# Reshaping an antibody against a pyrroline-5-carboxylate reductase domain

The target is a pyrroline-5-carboxylate reductase catalytic N-terminal domain-containing protein from a Deltaproteobacteria bacterium. The sequence may cover just one domain.

Target sequence: MKLALIGGGNMGGALLKAFVKSGILPAQQTLLIEPDQQKREMLVQETHCRAKADLDDEISGVDAMLLAVKPQSASALMPQLKPFVAGDPLLISVMAGVSM

The binder is an antibody Fv, starting from these chains: VH: EVQLQESGPSLVKPSQTLSLTCSVTGDFNEFFRWSWIRKFPGNKLEYMGYIRLSGETGYHPSLKSRISITRDTSKNQYYLQLNSVTTEDTATYYCARSSGDYWGQGTSVTVSS VL: DIVLTQSPATLSVTPGDSVSLSCRASQSVSSYLHWYQQKSHESPRLLIKYASKSASGIPSRFSGSGSGTDFTLSINSVETEDFGMYFCQQTLSEISTFGGGTKLEIK

Computed backbone of the complex, before any changes:
């Protein structure tokens, strides 16, 4: 399973570490999108997943996308994900009140 | 949808500083680079540099000594400063998201005495 | 510096013709090559991203191919609105570069 996690803040980072440690997410098939260099480098060091600062077409073809951003950011971000959902991935928001 | 619009002077004297503003409508967010690109007379395009909302920048090596890109997240704006301009800096200046999936309309800047 | 060389510089065609525009990179850019159209008095418009992926809203007559150093933009059955400048761009480098452009004009 290929996964993109968008947002490596407090919630996203905690979820990434928990899923990789439990074996739910294979680190080599997981791509973190986190703009903050320090957070990105820390999470890569702890999880050994791939990470990038920017959204781009590399997330095309993932089986799932986890949006770990604030609800208003998720609502604004979801239209920007439309070009990347050609493979019809499962979209999961980890913030309450955001409709997928 | 994201919209970008450039603003600033259309005429700048040699040796002065060119200052431009890009106003972003829509999602000015941390997951994209925010770029300045210029088009010279004769249709040559040059990627000048970018800023992230974090403040991280990257600059074209030929401009590194004279360019500064900054942003104000509370205003949804980012800025270009180009110091010590010459007539060779005459161009149409564009702000753009990332490498160019959205572009502003462009603003024409002439450097002349 | 990665230099992109576009050929031909000018391509004169009749509407209905099919054409190919070339972009060659001085070193491999993998698939990090994109194509833009720019008509007079307009901003550039992204046509093809990552060598072969159509941007949103782009007519199917535009297609891209290639990888590494040799890339092609194909236009099947050129329409009158297609005349203008075409640029390639590489984004493998942190600071991207553009080709010199191909002008597509009516014969």
């Amino acid at each position: 399973m290929k996964l993109a996690l968008i947002g490596g803040g407090n919630m996203g980072g905690a979820l990434l570490k928990a899923f990789v440690k439990s074996g739910i997410l294979p680190a080599q098939q997981t791509l973190l999108i986190e703009p903050d260099q320090q957070k990105r480098e820390m999470l890569v060091q702890e999880t050994h997943c791939r990470a990038k600062a920017d959204l781009d077409d590399e997330i095309s073809g993932v089986d799932a996308m986890l949006l770990a951003v604030k609800p208003q950011s998720a609502s604004a971000l979801m239209p920007q994900l439309k070009p990347f959902v050609a493979g019809d991935p499962l979209l999961i928001s980890v913030m309450a009140g955001v409709s997928m | 949808e994201v919209q970008l619009q450039e603003s600033g002077p259309s005429l700048v004297k040699p040796s002065q500083t060119l200052s431009l503003t890009c106003s972003v409508t829509g999602d000015f967010n941390e997951f994209f680079r925010w770029s300045w690109i210029r088009k010279f007379p004769g249709n040559k395009l040059e990627y000048m540099g970018y800023i992230r909302l974090s403040g991280e920048t990257g600059y074209h090596p030929s401009l590194k000594s004279r360019i500064s890109i900054t942003r104000d997240t509370s205003k949804n704006q980012y800025y270009l400063q180009l110091n010590s301009v010459t007539t060779e800096d005459t161009a149409t200046y564009y702000c753009a998201r990332s490498s160019g999936d959205y572009w502003g309309q462009g603003t024409s800047v002439t450097v002349s005495s | 510096d990665i230099v992109l060389t576009q050929s031909p510089a000018t391509l004169s065609v009749t509407p209905g013709d099919s054409v190919s525009l070339s972009c060659r990179a001085s070193q491999s850019v993998s698939s990090y090559l994109h194509w833009y159209q720019q008509k007079s008095h307009e901003s550039p418009r992204l046509l093809i991203k990552y060598a072969s992926k159509s941007a949103s809203g782009i007519p199917s007559r535009f297609s891209g191919s290639g990888s590494g150093t040799d890339f092609t933009l194909s236009i099947n059955s050129v329409e009158t609105e297609d005349f203008g400048m075409y640029f390639c761009q590489q984004t493998l480098s942190e600071i991207s570069t553009f080709g010199g452009g191909t002008k597509l004009e009516i014969k």

The site spans strand residues I6, I33 and K52, a loop from A53 to D56, and helical residues including D57, A76, Q80 and F84. Numbering runs sequentially along each chain, so it differs from standard antibody schemes.

Every structure and binding effect described here is computed, and none is measured. Each mutant is compared with the reference, the best design so far. Initially that is the starting antibody, which cannot be placed on the target with confidence.

## Heavy-chain F31L

What does F31L do in CDR-H1? Predicted affinity falls. Leucine keeps the position hydrophobic but gives up the flat aromatic ring. Neither version has a reliable pose, so contacts cannot explain the difference.

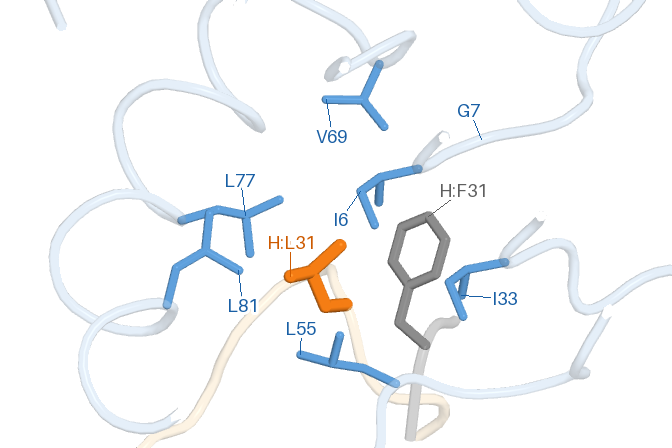
Heavy-chain F31L near target I6, I33 and L77, with the old side chain gray, the new one orange and target residues blue. Dashes in these pictures mark polar contacts in a single prediction; some don't hold up in repeat predictions, and the text doesn't count them.

## Heavy-chain F31S

How does a small polar residue fare at the same position? F31S is predicted to bind more weakly, and its placement is uncertain. Both leucine and serine trail phenylalanine, hinting that the ring's size or shape matters.

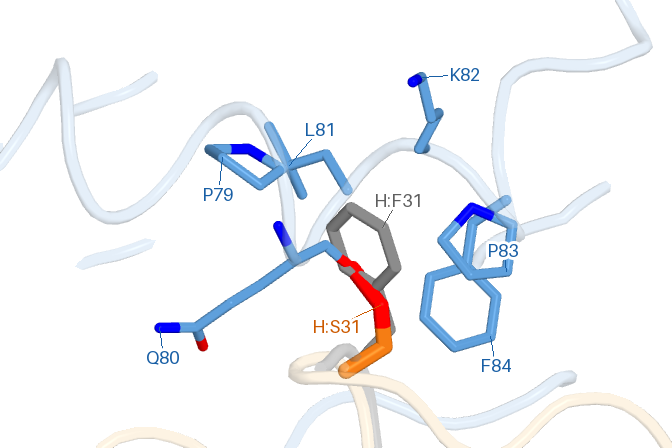
Heavy-chain F31S near target Q80, P83 and F84, with the old binder overlaid on the new pose.

## Heavy-chain E30R/R97W and light-chain Y32W

What happens when heavy-chain E30R/R97W joins light-chain Y32W? The modelled interaction gets weaker. These replacements reverse a charge in CDR-H1 and put bulky tryptophans into CDR-H3 and CDR-L1. No dependable pose emerges, and their effects cannot be separated.

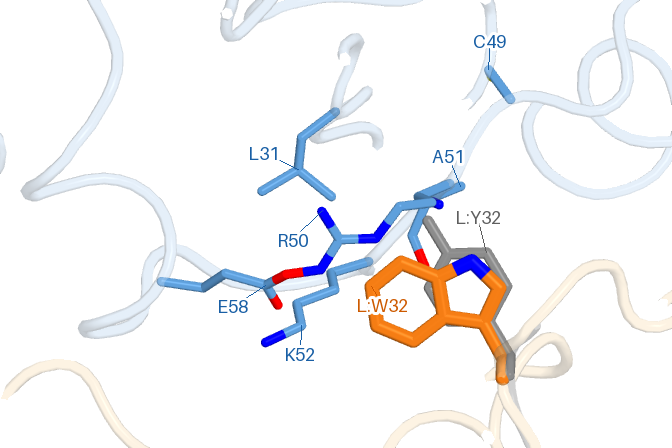
Light-chain Y32W near target R50, K52 and E58, with the old binder overlaid on the new pose.

## Heavy-chain R52K

Does the kind of positive charge matter for R52K in CDR-H2? This replacement is predicted to be harmful. Lysine offers fewer hydrogen-bond donors than arginine, but without a trustworthy pose that is only a possible reason.

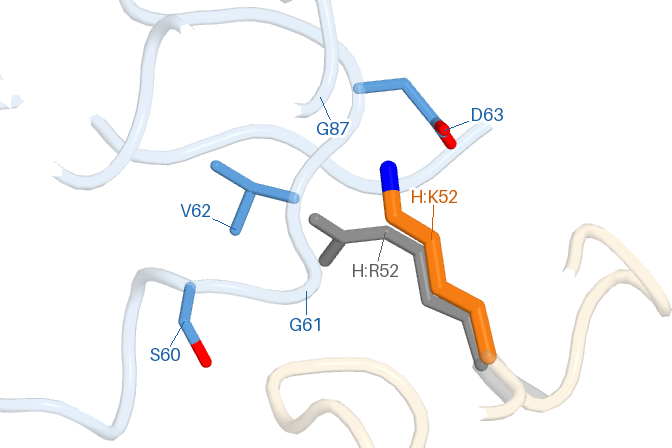
Heavy-chain R52K near target S60, V62 and D63, with the old binder overlaid on the new pose.

## Heavy-chain F32R

What comes of F32R, which trades a CDR-H1 ring for a flexible, charged side chain? Predicted affinity drops. The binder still has no settled position, so no particular contact accounts for the loss.

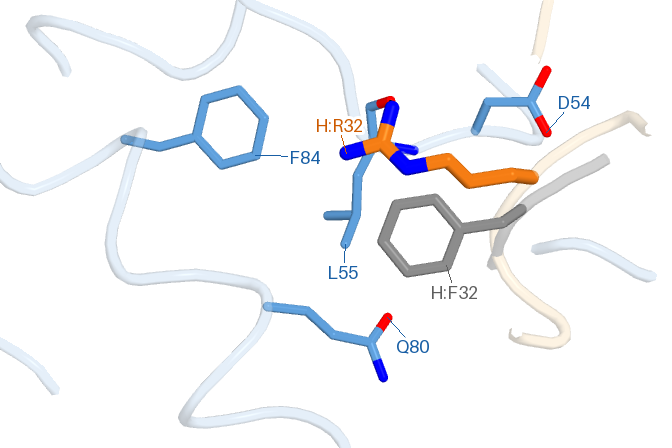
Heavy-chain F32R near target D54, L55, Q80 and F84.

## Heavy-chain F31L/R33T and light-chain K53F

How does heavy-chain F31L/R33T perform alongside light-chain K53F in CDR-L2? The mutant is predicted to bind more weakly, with its pose unresolved. It loses two positive charges and includes F31L, already unfavorable alone, so the other replacements cannot be judged individually.

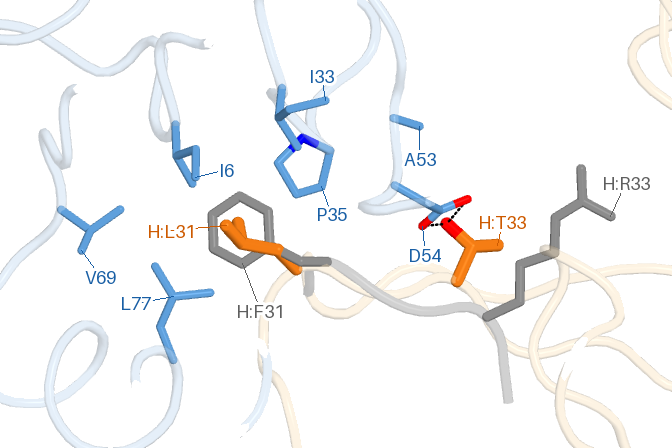
Heavy-chain F31L/R33T near target I33, P35, D54 and L77.

## Heavy-chain F31I/F32R and light-chain Y32K

What follows from heavy-chain F31I/F32R with light-chain Y32K? The modelled interaction weakens. Three aromatic rings disappear together, and there is again no reliable complex to interpret. The starting antibody remains the reference.

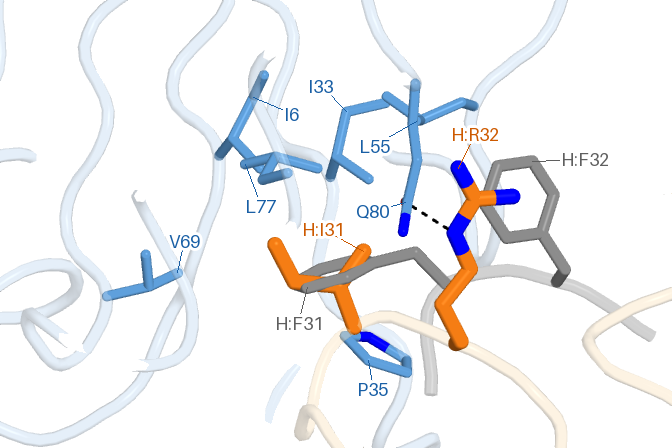
Heavy-chain F31I/F32R near target I33, L55, L77 and Q80.

## Heavy-chain R97Y

What does R97Y do at the base of CDR-H3? Predicted affinity rises sharply, and this mutant becomes the reference.

The antibody now adopts a defined pose, yet its Y97 makes no consistent contact with the target, so direct contacts don't explain the gain. Removing the arginine may change how the neighboring loops sit.

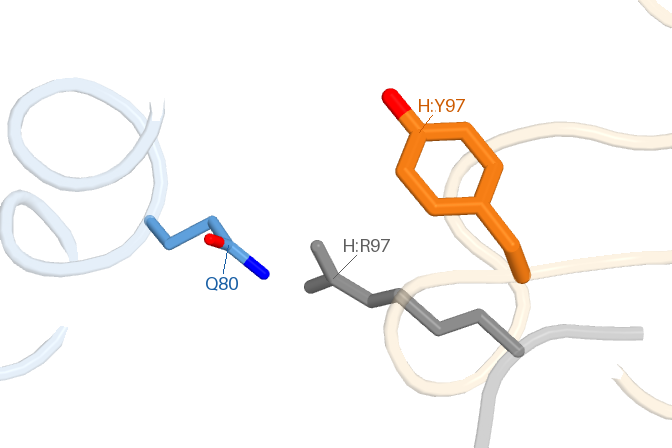
Heavy-chain R97Y beside target Q80.

## Heavy-chain F28H/E56V/S98Q

How does the reference respond to F28H/E56V/S98Q, one replacement in each heavy-chain CDR? Predicted affinity falls steeply, and the pose becomes unreliable.

In the reference, heavy-chain F28 and E56 only graze target Q72 and P35, respectively, while heavy-chain S98 hydrogen-bonds to target Q80. A longer glutamine might not fit where serine makes that bond, though any of the three replacements could be responsible.

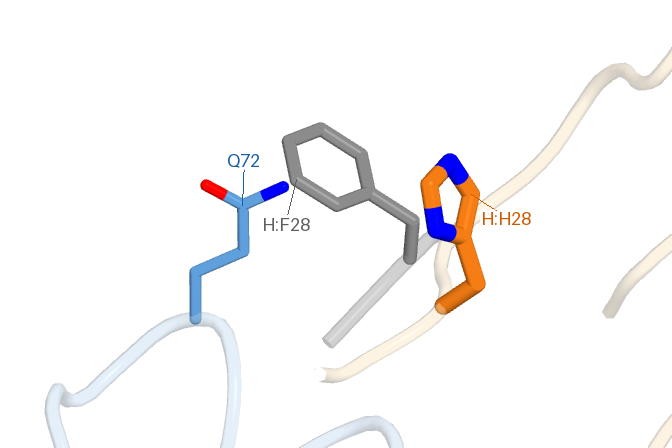
Heavy-chain F28H beside target Q72, with the mutant overlaid on the earlier pose.

## Heavy-chain R33K

What is the effect of R33K, which keeps a positive charge in CDR-H1? The mutant is predicted to bind much more tightly and becomes the reference, carrying R97Y with it.

Both arginine and lysine form a salt bridge with target D54, so the new contacts lie elsewhere. Heavy-chain D27 gains a hydrogen bond to target S75, while heavy-chain N29 bonds to the backbone of target S73 and rests against A76. The slimmer lysine may let the loop settle against this helix while keeping its charge pair.

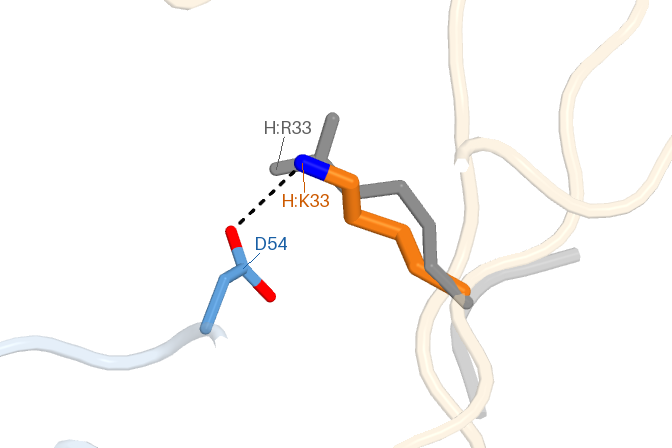
Heavy-chain R33K beside target D54.

## Heavy-chain D27E and light-chain Y50K/K53N

Where do heavy-chain D27E and light-chain Y50K/K53N take the design? The modelled interaction gets much weaker.

The longer heavy-chain E27 loses aspartate's hydrogen bond to target S75 and only brushes Q72 and A76. Light-chain K53 had a salt bridge with target D57 and hydrogen bonds to S60 and the P83 backbone, whereas asparagine merely leans on P83. Light-chain K50 picks up a D57 salt bridge and contacts target P83 and F84, but loses tyrosine's packing against D56.

Heavy-chain N29 and Y97 also lose hydrogen bonds to target Q80, and heavy-chain F31 loses contact with target L55. New contacts, including a bond from heavy-chain D101 to target Q80, apparently do not compensate.

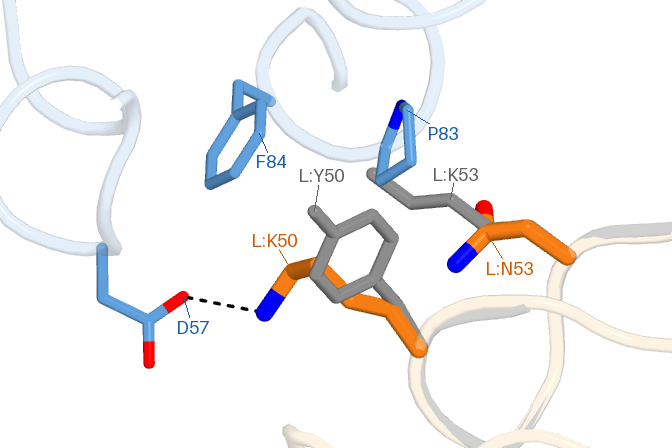
Light-chain Y50K/K53N near target D57, P83 and F84, with the old binder overlaid on the new pose.

## Light-chain S31K/Y32N/K53Y

What do the light-chain replacements S31K/Y32N/K53Y add up to? Together they are predicted to be harmless, with about the same affinity, and the reference stays.

Light-chain K31 bonds to target D57 through its own backbone, replacing serine's hydrogen bond. Light-chain N32 loses tyrosine's bond to target D56 but gains one to the D57 backbone. Light-chain Y53 trades lysine's polar contacts for packing on target K82 and P83.

Elsewhere, light-chain S30 gains a bond to target D57, while heavy-chain D27 and N29 lose theirs to target S75 and Q80. Gains and losses seem to cancel.

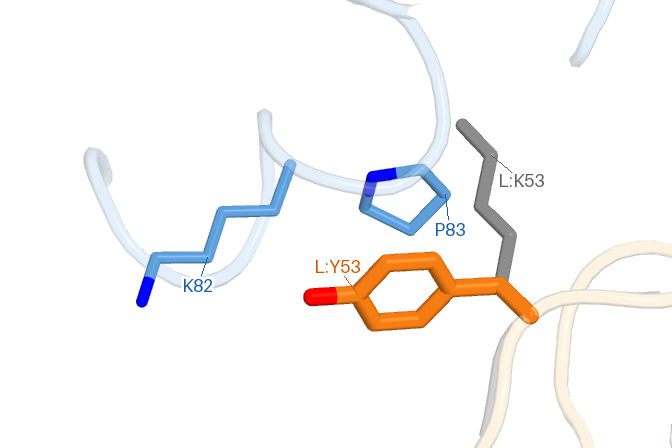
Light-chain K53Y near target K82 and P83, with the old binder overlaid on the new pose.

## Heavy-chain Y97E and light-chain S31R/Y50F

How does heavy-chain Y97E combine with light-chain S31R/Y50F? Predicted affinity rises, and all three replacements enter the reference alongside heavy-chain R33K.

Light-chain R31 turns serine's hydrogen bond with target D57 into a salt bridge, a natural match for this acidic patch. Light-chain F50 keeps a ring against target D57 and F84 but no longer packs on D56. Heavy-chain E97 gives up tyrosine's bond to target Q80 and has no lasting target contact, while heavy-chain F32 gains packing on target A76. The salt bridge plausibly contributes, but no mutant isolates it.

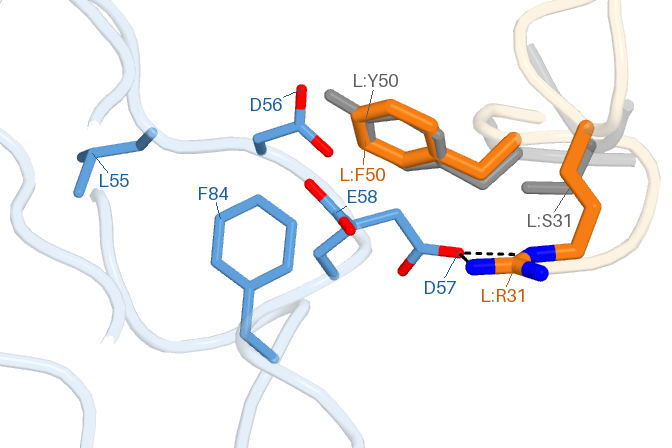
Light-chain S31R/Y50F near target D56, D57 and F84.

## Heavy-chain F31I

What does F31I do on its own? It is predicted to be very harmful, and the binder's placement becomes uncertain.

In the reference, heavy-chain F31 nestles among target I6, I33, P35, L55, V69 and L77. Isoleucine is hydrophobic too, but it is smaller and branches near the backbone, so it probably cannot fill this pocket as the ring does. That fits the earlier predicted losses with leucine and serine.

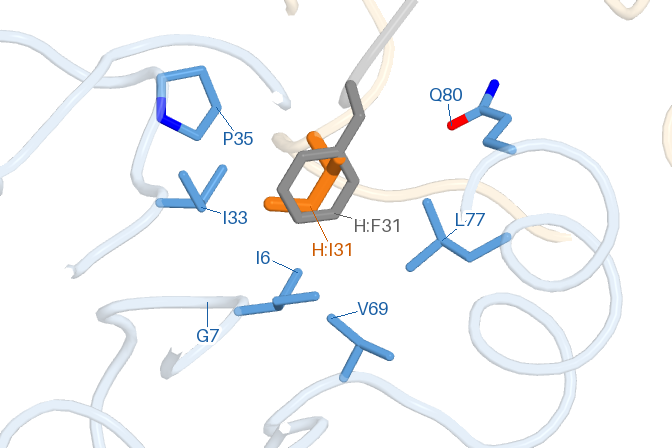
Heavy-chain F31I among target I6, I33, P35, V69 and L77.

## Heavy-chain F28L/N29R/F32Q

What happens with F28L/N29R/F32Q, on either side of heavy-chain F31? The mutant is predicted to bind far more weakly and has no dependable pose.

Heavy-chain F28 had only skimmed target A76. Heavy-chain N29, however, bonded to target Q80 and the S73 backbone, and heavy-chain F32 lay against target A76 and Q80. Arginine may be too long for asparagine's close fit, and glutamine lacks a flat hydrophobic face, but their shares of the loss are unknown.

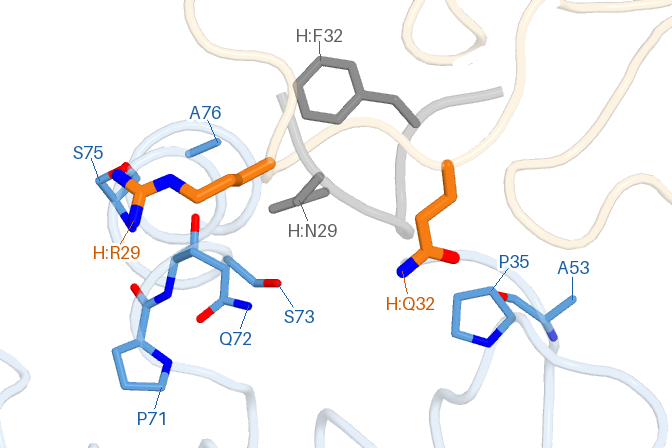
Heavy-chain N29R/F32Q near target S73, S75 and A76, with the mutant overlaid on the earlier pose.

## Heavy-chain F28L/F31I/F32W

How does CDR-H1 respond when F28L/F31I/F32W swaps three phenylalanines for other hydrophobic residues? Predicted affinity falls sharply, and the pose is no longer reliable.

The replacements affect the glancing contact of heavy-chain F28, the pocket around F31, and the packing of F32 on target A76 and Q80. F31I alone was enough for a large predicted loss, so this says little about the other two.

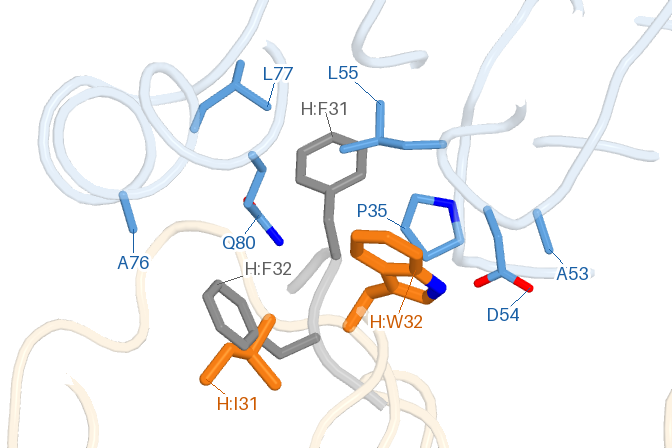
Heavy-chain F31I/F32W near target L55, A76, L77 and Q80, with the mutant overlaid on the earlier pose.

## The best design overall

The best design carries heavy-chain R33K/R97E and light-chain S31R/Y50F. It has a confidently modelled interface and is predicted to bind far more tightly than the starting antibody.

Final sequences: VH: EVQLQESGPSLVKPSQTLSLTCSVTGDFNEFFKWSWIRKFPGNKLEYMGYIRLSGETGYHPSLKSRISITRDTSKNQYYLQLNSVTTEDTATYYCAESSGDYWGQGTSVTVSS VL: DIVLTQSPATLSVTPGDSVSLSCRASQSVSRYLHWYQQKSHESPRLLIKFASKSASGIPSRFSGSGSGTDFTLSINSVETEDFGMYFCQQTLSEISTFGGGTKLEIK

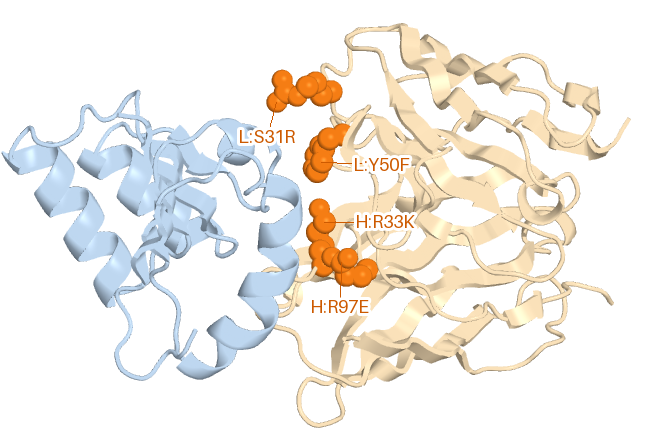
The whole final complex, with the target pale blue, the binder pale orange and side chains that differ from the start as orange spheres.

## What this target wants from a binder

The predictions favor phenylalanine at heavy-chain 31, filling the hydrophobic pocket around target I6, I33, L55 and L77. Nearby, short polar heavy-chain D27 and N29 hydrogen-bond to the helical stretch bearing target S73, S75 and Q80. Heavy-chain E30 also bonds to target S73, and the ring of heavy-chain F32 covers target A76 and Q80.

The target's acidic residues are paired with positive charges in the model. Target D54 meets heavy-chain K33 and R52, with lysine favored at 33 and, in the starting antibody, arginine at 52. Target D57 meets light-chain R31 and K53, while aromatic light-chain Y32 and F50 lie against target D56 and F84, respectively. The light chain has some latitude, since one alternative set of contacts is predicted to do about as well as the set it replaced.

The predictions argue against smaller side chains at heavy-chain 31, even hydrophobic ones, and against arginine at heavy-chain 97, although that position makes no steady contact in the final model. They also urge caution with combined replacements that disturb CDR-H1's fit against the target.